The binder covers a mostly helical surface of a helix-turn-helix protein from Pilibacter termitis, where aromatic and aliphatic side chains lie among charged ones.

Target: MPIKSSIDDYWEKRAEKSPEFRRLKAKSDLAFPLAVKIIALRDKAGLTQKELATLVGTSQSAIARLENGDTIPTVQTLNKIAKALHQKVRIDFVPEDEVLYN

Starting minibinder, 94 residues: DLRELAREYFRLLVRKQLPLIRYRRYLRTLDPGSPEYEAAKALIARLEERIKEGRKRVPGLLEIAASGPDDPDYEAEKAAYEAFNAELEALREQ

This is the structural model for those sequences.
Amino acid sequence: MPIKSSIDDYWEKRAEKSPEFRRLKAKSDLAFPLAVKIIALRDKAGLTQKELATLVGTSQSAIARLENGDTIPTVQTLNKIAKALHQKVRIDFVPEDEVLYN
Amino acid sequence: DLRELAREYFRLLVRKQLPLIRYRRYLRTLDPGSPEYEAAKALIARLEERIKEGRKRVPGLLEIAASGPDDPDYEAEKAAYEAFNAELEALREQ
Repeated sequence: MPIKSSIDDYWEKRAEKSPEFRRLKAKSDLAFPLAVKIIALRDKAGLTQKELATLVGTSQSAIARLENGDTIPTVQTLNKIAKALHQKVRIDFVPEDEVLYN
Repeated sequence: DLRELAREYFRLLVRKQLPLIRYRRYLRTLDPGSPEYEAAKALIARLEERIKEGRKRVPGLLEIAASGPDDPDYEAEKAAYEAFNAELEALREQ
């Protein structure tokens, strides 16, 4: 039995009442997909976290925190990661109601 | 207490992405329509759905943890987190 509609309703009610919830959700909504993307690119490149950290010029623990979603990377950090993985950073802004892929 | 559990849960959900990425790659090696393909596809879908639902809980769990045991949702969300975390681990295939 899917529970996604009932949990969506519950959190929507809580969001209406709580600026702190909205702030935490906004942070989570940004941190998670960035972490997933970094994990995916590093895995595709066949690199360990330590190897990626060396290429980026940072510590292994900094890469781990990004991949855990513990920190939100700056655009500068994203650019360094992309360069190390032979990628470019592309940034878009879309209407709030637009459905996004992954 | 609940705050730390919520943070560990978020990290668990993110960490599950690597096995999921690799398992999707494995799925592409199977014959579509085979029993193995359908089983792997179903497992991936279940894990993806659990991760998605878990992500939605994290901001609320962190907020409720900050409010403390007096929050009317505290015990229910703690119990739901523990049950959901156990389900996520049980769905993982070796």

Every structure and binding outcome here is computed rather than measured. Each mutant is compared with the parent sequence, the best design so far, and its changes are kept only if it becomes the new parent. Residues are the binder's unless marked as the target's.

## Mutant 1

Q: Are R22Q, I64V and E77D harmful or helpful?

A: Harmful, the prediction suggests. In the parent, Arg22 forms a salt bridge with target Asp43, while Ile64 and Glu77 rest against target Trp11. The mutant cannot be placed reliably, perhaps because it removes that charge and shortens both packing side chains.

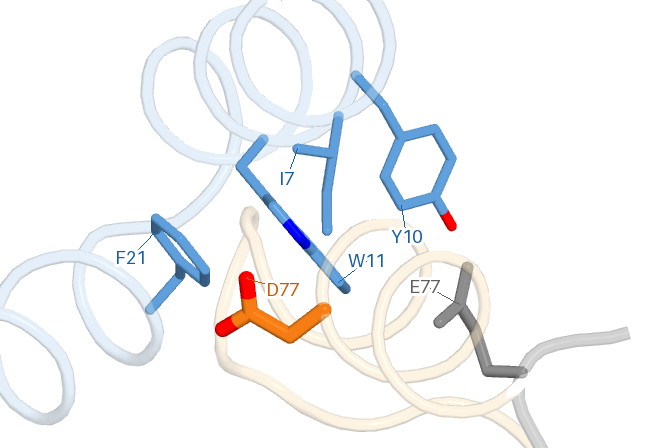
E77D overlaid on the parent's pose near target Tyr10 and Trp11, with the old side chain gray, the new orange and target residues blue. The close-ups each come from a single predicted structure, whose polar contacts are dashed; the text follows the consensus of the predictions, so the two can differ.

## Mutant 2

Q: Would the binder bind better or worse after L13F, V14I and D71R?

A: Worse, as modelled, with no dependable pose. The first two enlarge side chains beside target Phe32. D71R turns a salt-bridge partner of target Arg14 into a like charge, which may repel it.

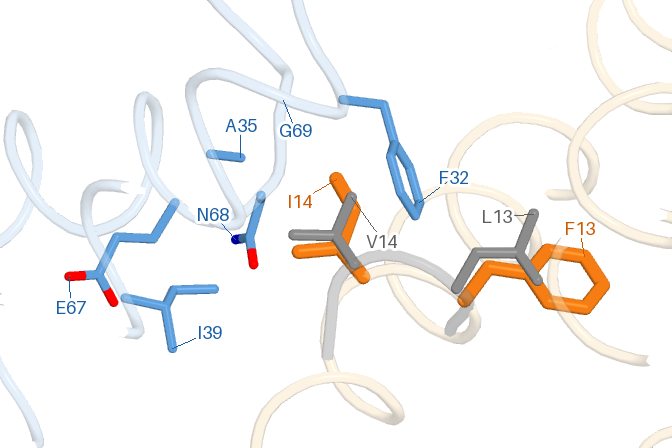
V14I and L13F near target Phe32, Ala35 and Ile39.

## Mutant 3

Q: Is the Y23K, K56F mutant a stronger binder?

A: Yes, it is predicted to be stronger, and becomes the parent. Position 23 makes no lasting contact. On helix 2, Lys56 pairs with target Asp8 and makes a backbone hydrogen bond to target Trp11; Phe56 instead nestles among target Trp11, Phe21 and Lys25, plausibly burying more nonpolar surface. Arg55 gains a salt bridge to target Asp29, while Asp71 loses its bridge to target Arg14.

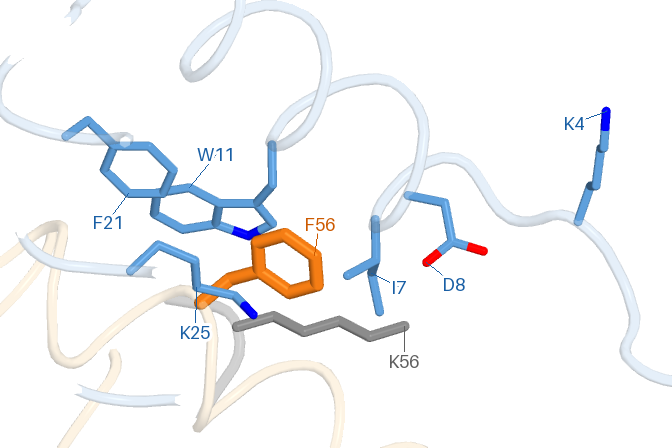
K56F near target Asp8, Trp11, Phe21 and Lys25.

## Mutant 4

Q: Do K23R, T29S and F56K make a worse binder than the parent sequence?

A: Yes, predicted binding is worse, and the pose is uncertain. Of the replaced residues only Phe56 steadily touches the target, so losing its ring is the likeliest cause.

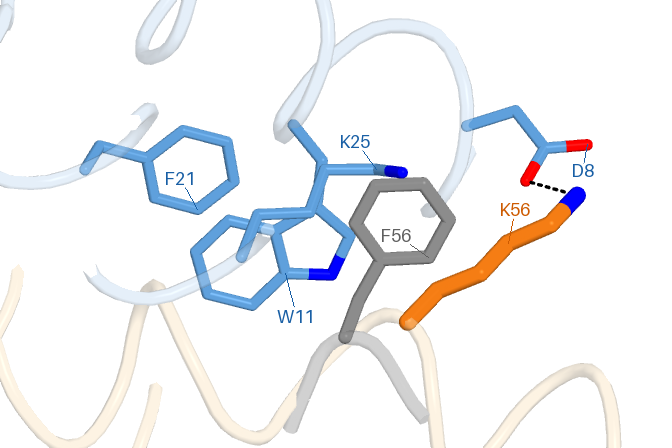
F56K near target Trp11, Phe21 and Lys25.

## Mutant 5

Q: Does D73E strengthen binding?

A: Yes, in the model, and it is kept. Asp73 on helix 3 only grazes target Tyr10 and Arg14, and Glu73 holds neither. The benefit may be indirect, since Gly60 gains a backbone hydrogen bond to target Arg14.

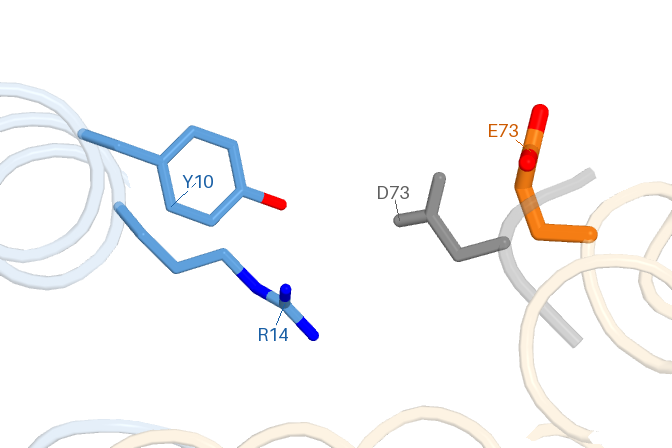
D73E near target Tyr10 and Arg14.

## Mutant 6

Q: Does G60E improve complementarity at the interface?

A: No, computed binding worsens greatly. Glu60 finds no steady partner, the backbone bond to target Arg14 disappears, the binder shifts, and Arg57 leaves target Trp11. Glycine, lacking a side chain, probably lets helix 2 approach closely.

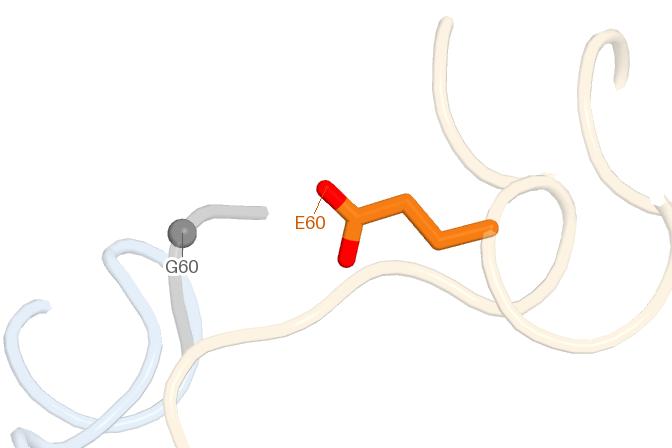
G60E, with the parent overlaid on the new pose.

## Mutant 7

Q: Is D31E harmful or helpful?

A: Harmful, by prediction. The binder sits differently, yet this loop position has no steady contact before or after, so the contacts offer no explanation.

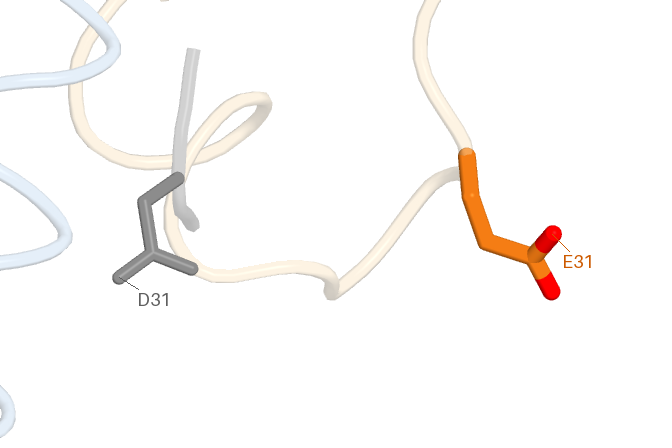
D31E, with the parent overlaid on the new pose.

## Mutant 8

Q: Would binding be better or worse after L30A and G60E?

A: Much worse, as modelled. Loop position 30 stays off the target. Glu60 leans on target Arg14 without the backbone bond, while Val14 loses target Ile39 and Arg57 loses target Trp11. A new salt bridge from Arg25 to target Asp43 apparently cannot compensate.

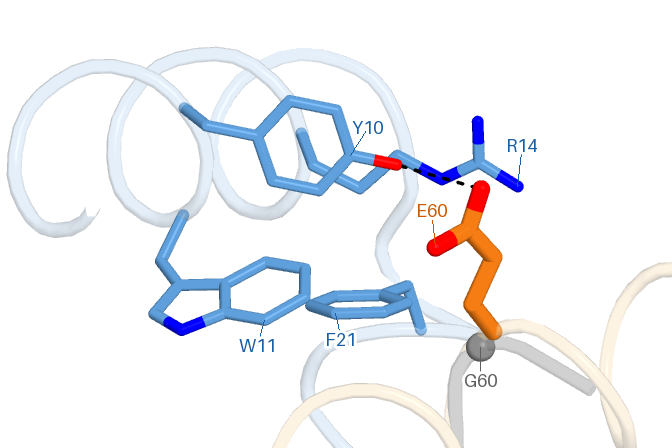
G60E near target Trp11 and Arg14.

## Mutant 9

Q: Is the L30A, G60E, E93A mutant a stronger binder?

A: No, it is predicted to be far weaker, with no reliable placement. Leu30 and Glu93 are loop residues without target partners, so suspicion falls on G60E, which is damaging alone.

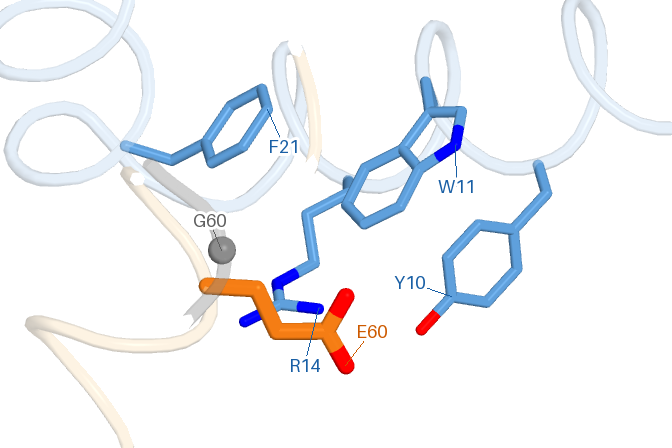
G60E overlaid on the parent's pose near target Trp11 and Arg14.

## Mutant 10

Q: Is the binder worse than its parent after R15E, Q17F and E63R?

A: Yes, far worse in the prediction, which settles on no pose. Arg15 has no steady partner, and Gln17 touches target Val36. Glu63 pairs with target Arg14, hydrogen-bonds to target Ser18 and lies against target Phe21, so reversing its charge may be the main cost.

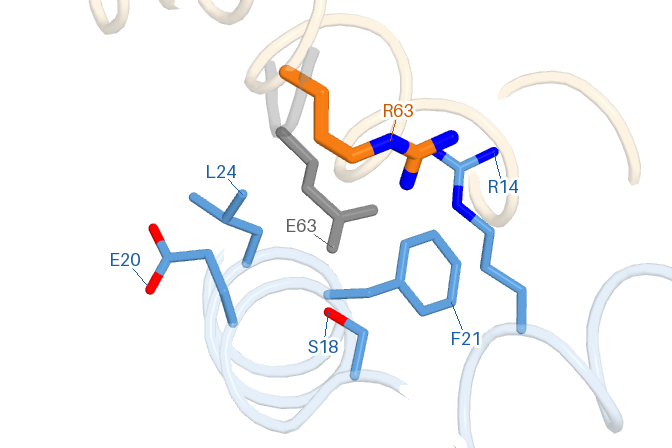
E63R overlaid on the parent's pose near target Arg14, Ser18 and Phe21.

## Mutant 11

Q: Do L18Y and R50K strengthen binding?

A: No, binding is expected to weaken. Position 50 stays unengaged. On helix 1, Leu18 meets target Ala40, whereas Tyr18 meets target Ile39, and Gly60 loses its backbone bond. The larger ring may disturb how the binder sits.

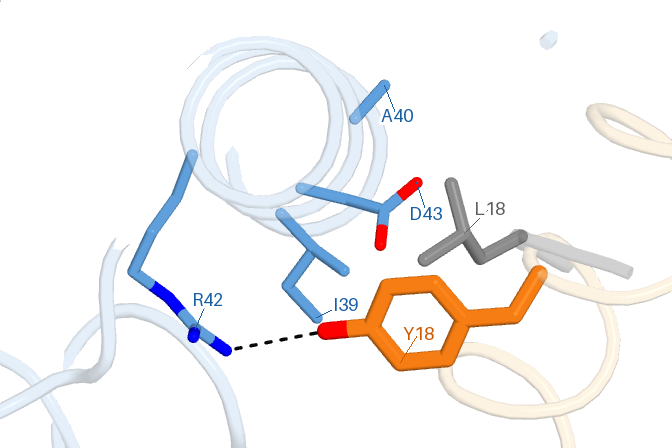
L18Y near target Ile39, Ala40 and Asp43.

## Mutant 12

Q: Do Q17E, T29S and F56K improve the fit at the interface?

A: No, modelled binding worsens sharply. In a different pose, position 17 loses target Val36, position 56 loses target Trp11 and Lys25, and Ser29 merely brushes target Tyr101. Charges probably suit those two packing sites poorly.

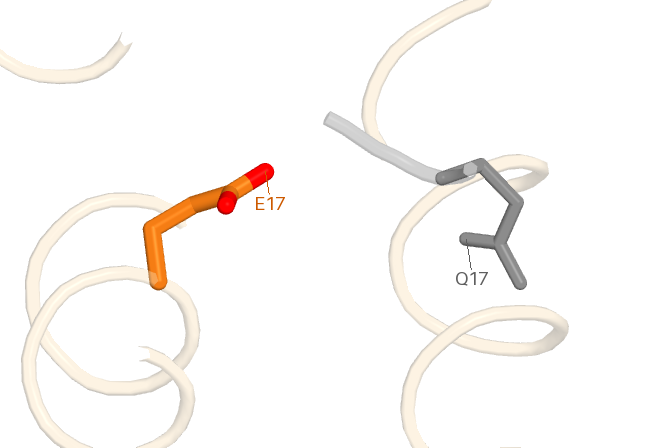
Q17E, with the parent overlaid on the new pose.

## Mutant 13

Q: Are E49A, R50K and F56Y harmful or helpful?

A: Helpful, as computed, and all three are kept. Ala49 gives up a faint contact with target Lys4, and Lys50 has no partner. Tyr56 retains target Trp11 and Lys25 and adds target Phe21, which the parent's ring no longer reaches. That may help, though no change is tested alone.

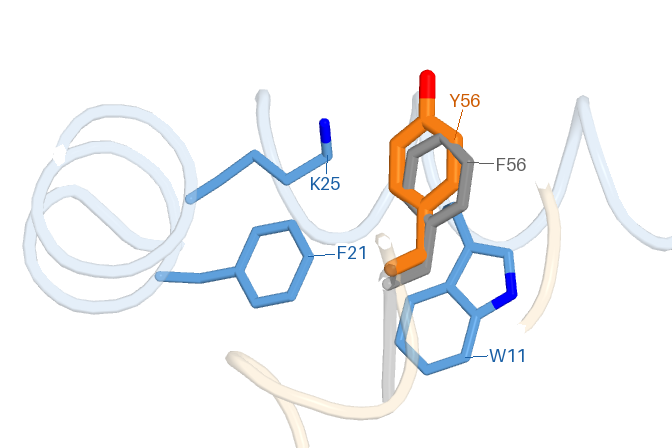
F56Y near target Trp11, Phe21 and Lys25.

## Mutant 14

Q: Would the binder bind better or worse after Y9L, Y56F and E93A?

A: Better, by prediction, making this the parent sequence. Phe56 touches the same three target residues as Tyr56, and positions 9 and 93 hold none. Either ring seems to fit; the contacts leave the gain unexplained.

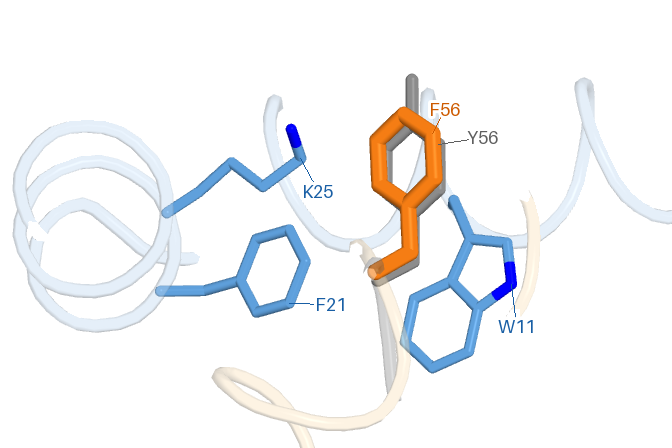
Y56F near target Trp11, Phe21 and Lys25.

## Mutant 15

Q: Is the K16L, G60E mutant a stronger binder?

A: No, it is modelled as weaker. Position 16 stays unengaged. Glu60 hydrogen-bonds to target Tyr10, touches target Trp11 and forms a salt bridge with target Arg14. However, that arginine loses both the Gly60 backbone bond and its bridge to Glu77, so the new contacts may displace better ones.

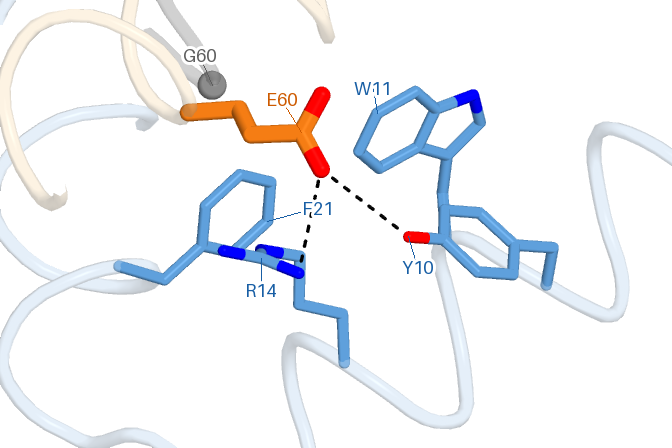
G60E near target Tyr10, Trp11 and Arg14.

## Mutant 16

Q: Do A49E and G60E leave the binder worse than its parent?

A: Yes, predicted binding is far worse. Position 49 has no steady contact either way. Glu60 again pairs with target Arg14 at the expense of the backbone bond and the Glu77 bridge, while Leu18 loses target Ala40 and Arg57 loses target Trp11.

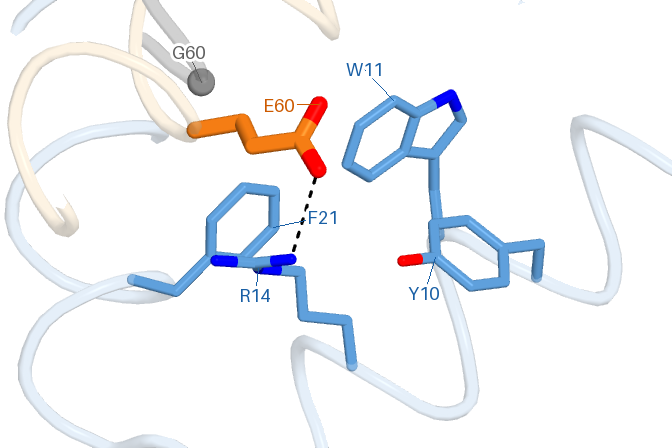
G60E near target Trp11, Arg14 and Phe21.

## What the target wants

The best design is mutant 14, predicted to bind far better than the start. It carries Y9L, Y23K, E49A, R50K, K56F, D73E and E93A.

Final sequence: DLRELARELFRLLVRKQLPLIRKRRYLRTLDPGSPEYEAAKALIARLEAKIKEGRFRVPGLLEIAASGPDDPEYEAEKAAYEAFNAELEALRAQ

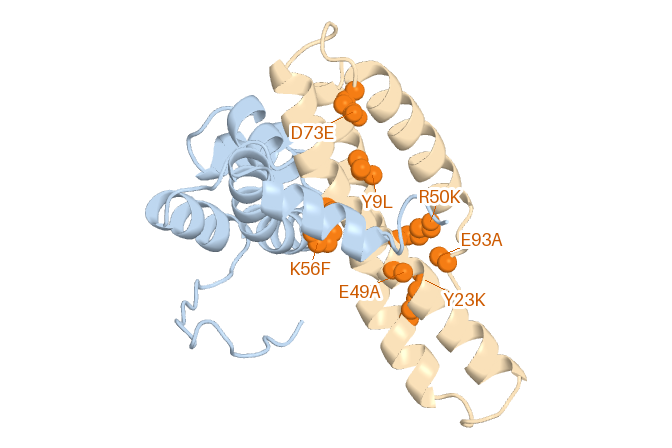
The final complex, with the target pale blue, the binder pale orange and side chains that differ from the start as orange spheres.

On helix 1, the predictions favor a largely nonpolar face: Phe10, Leu13, Val14, Leu18 and the uncharged Gln17 cover the target from Ala31 to Ala40. On helix 2, they favor phenylalanine or tyrosine at 56 against target Trp11, Phe21 and Lys25, with Pro59 and Leu62 covering target Leu24.

They also favor surrounding target Arg14 with the Gly60 backbone and the acidic Glu63 and Glu77, while Arg7 and Arg55 pair with target Asp70 and Asp29, respectively.

The clearest thing to avoid is glutamate at 60, even when it forms a salt bridge. Lysine at 56, arginine at 63 or 71, glutamate at 17 and tyrosine at 18 also look unfavorable, though each is tested only alongside other changes.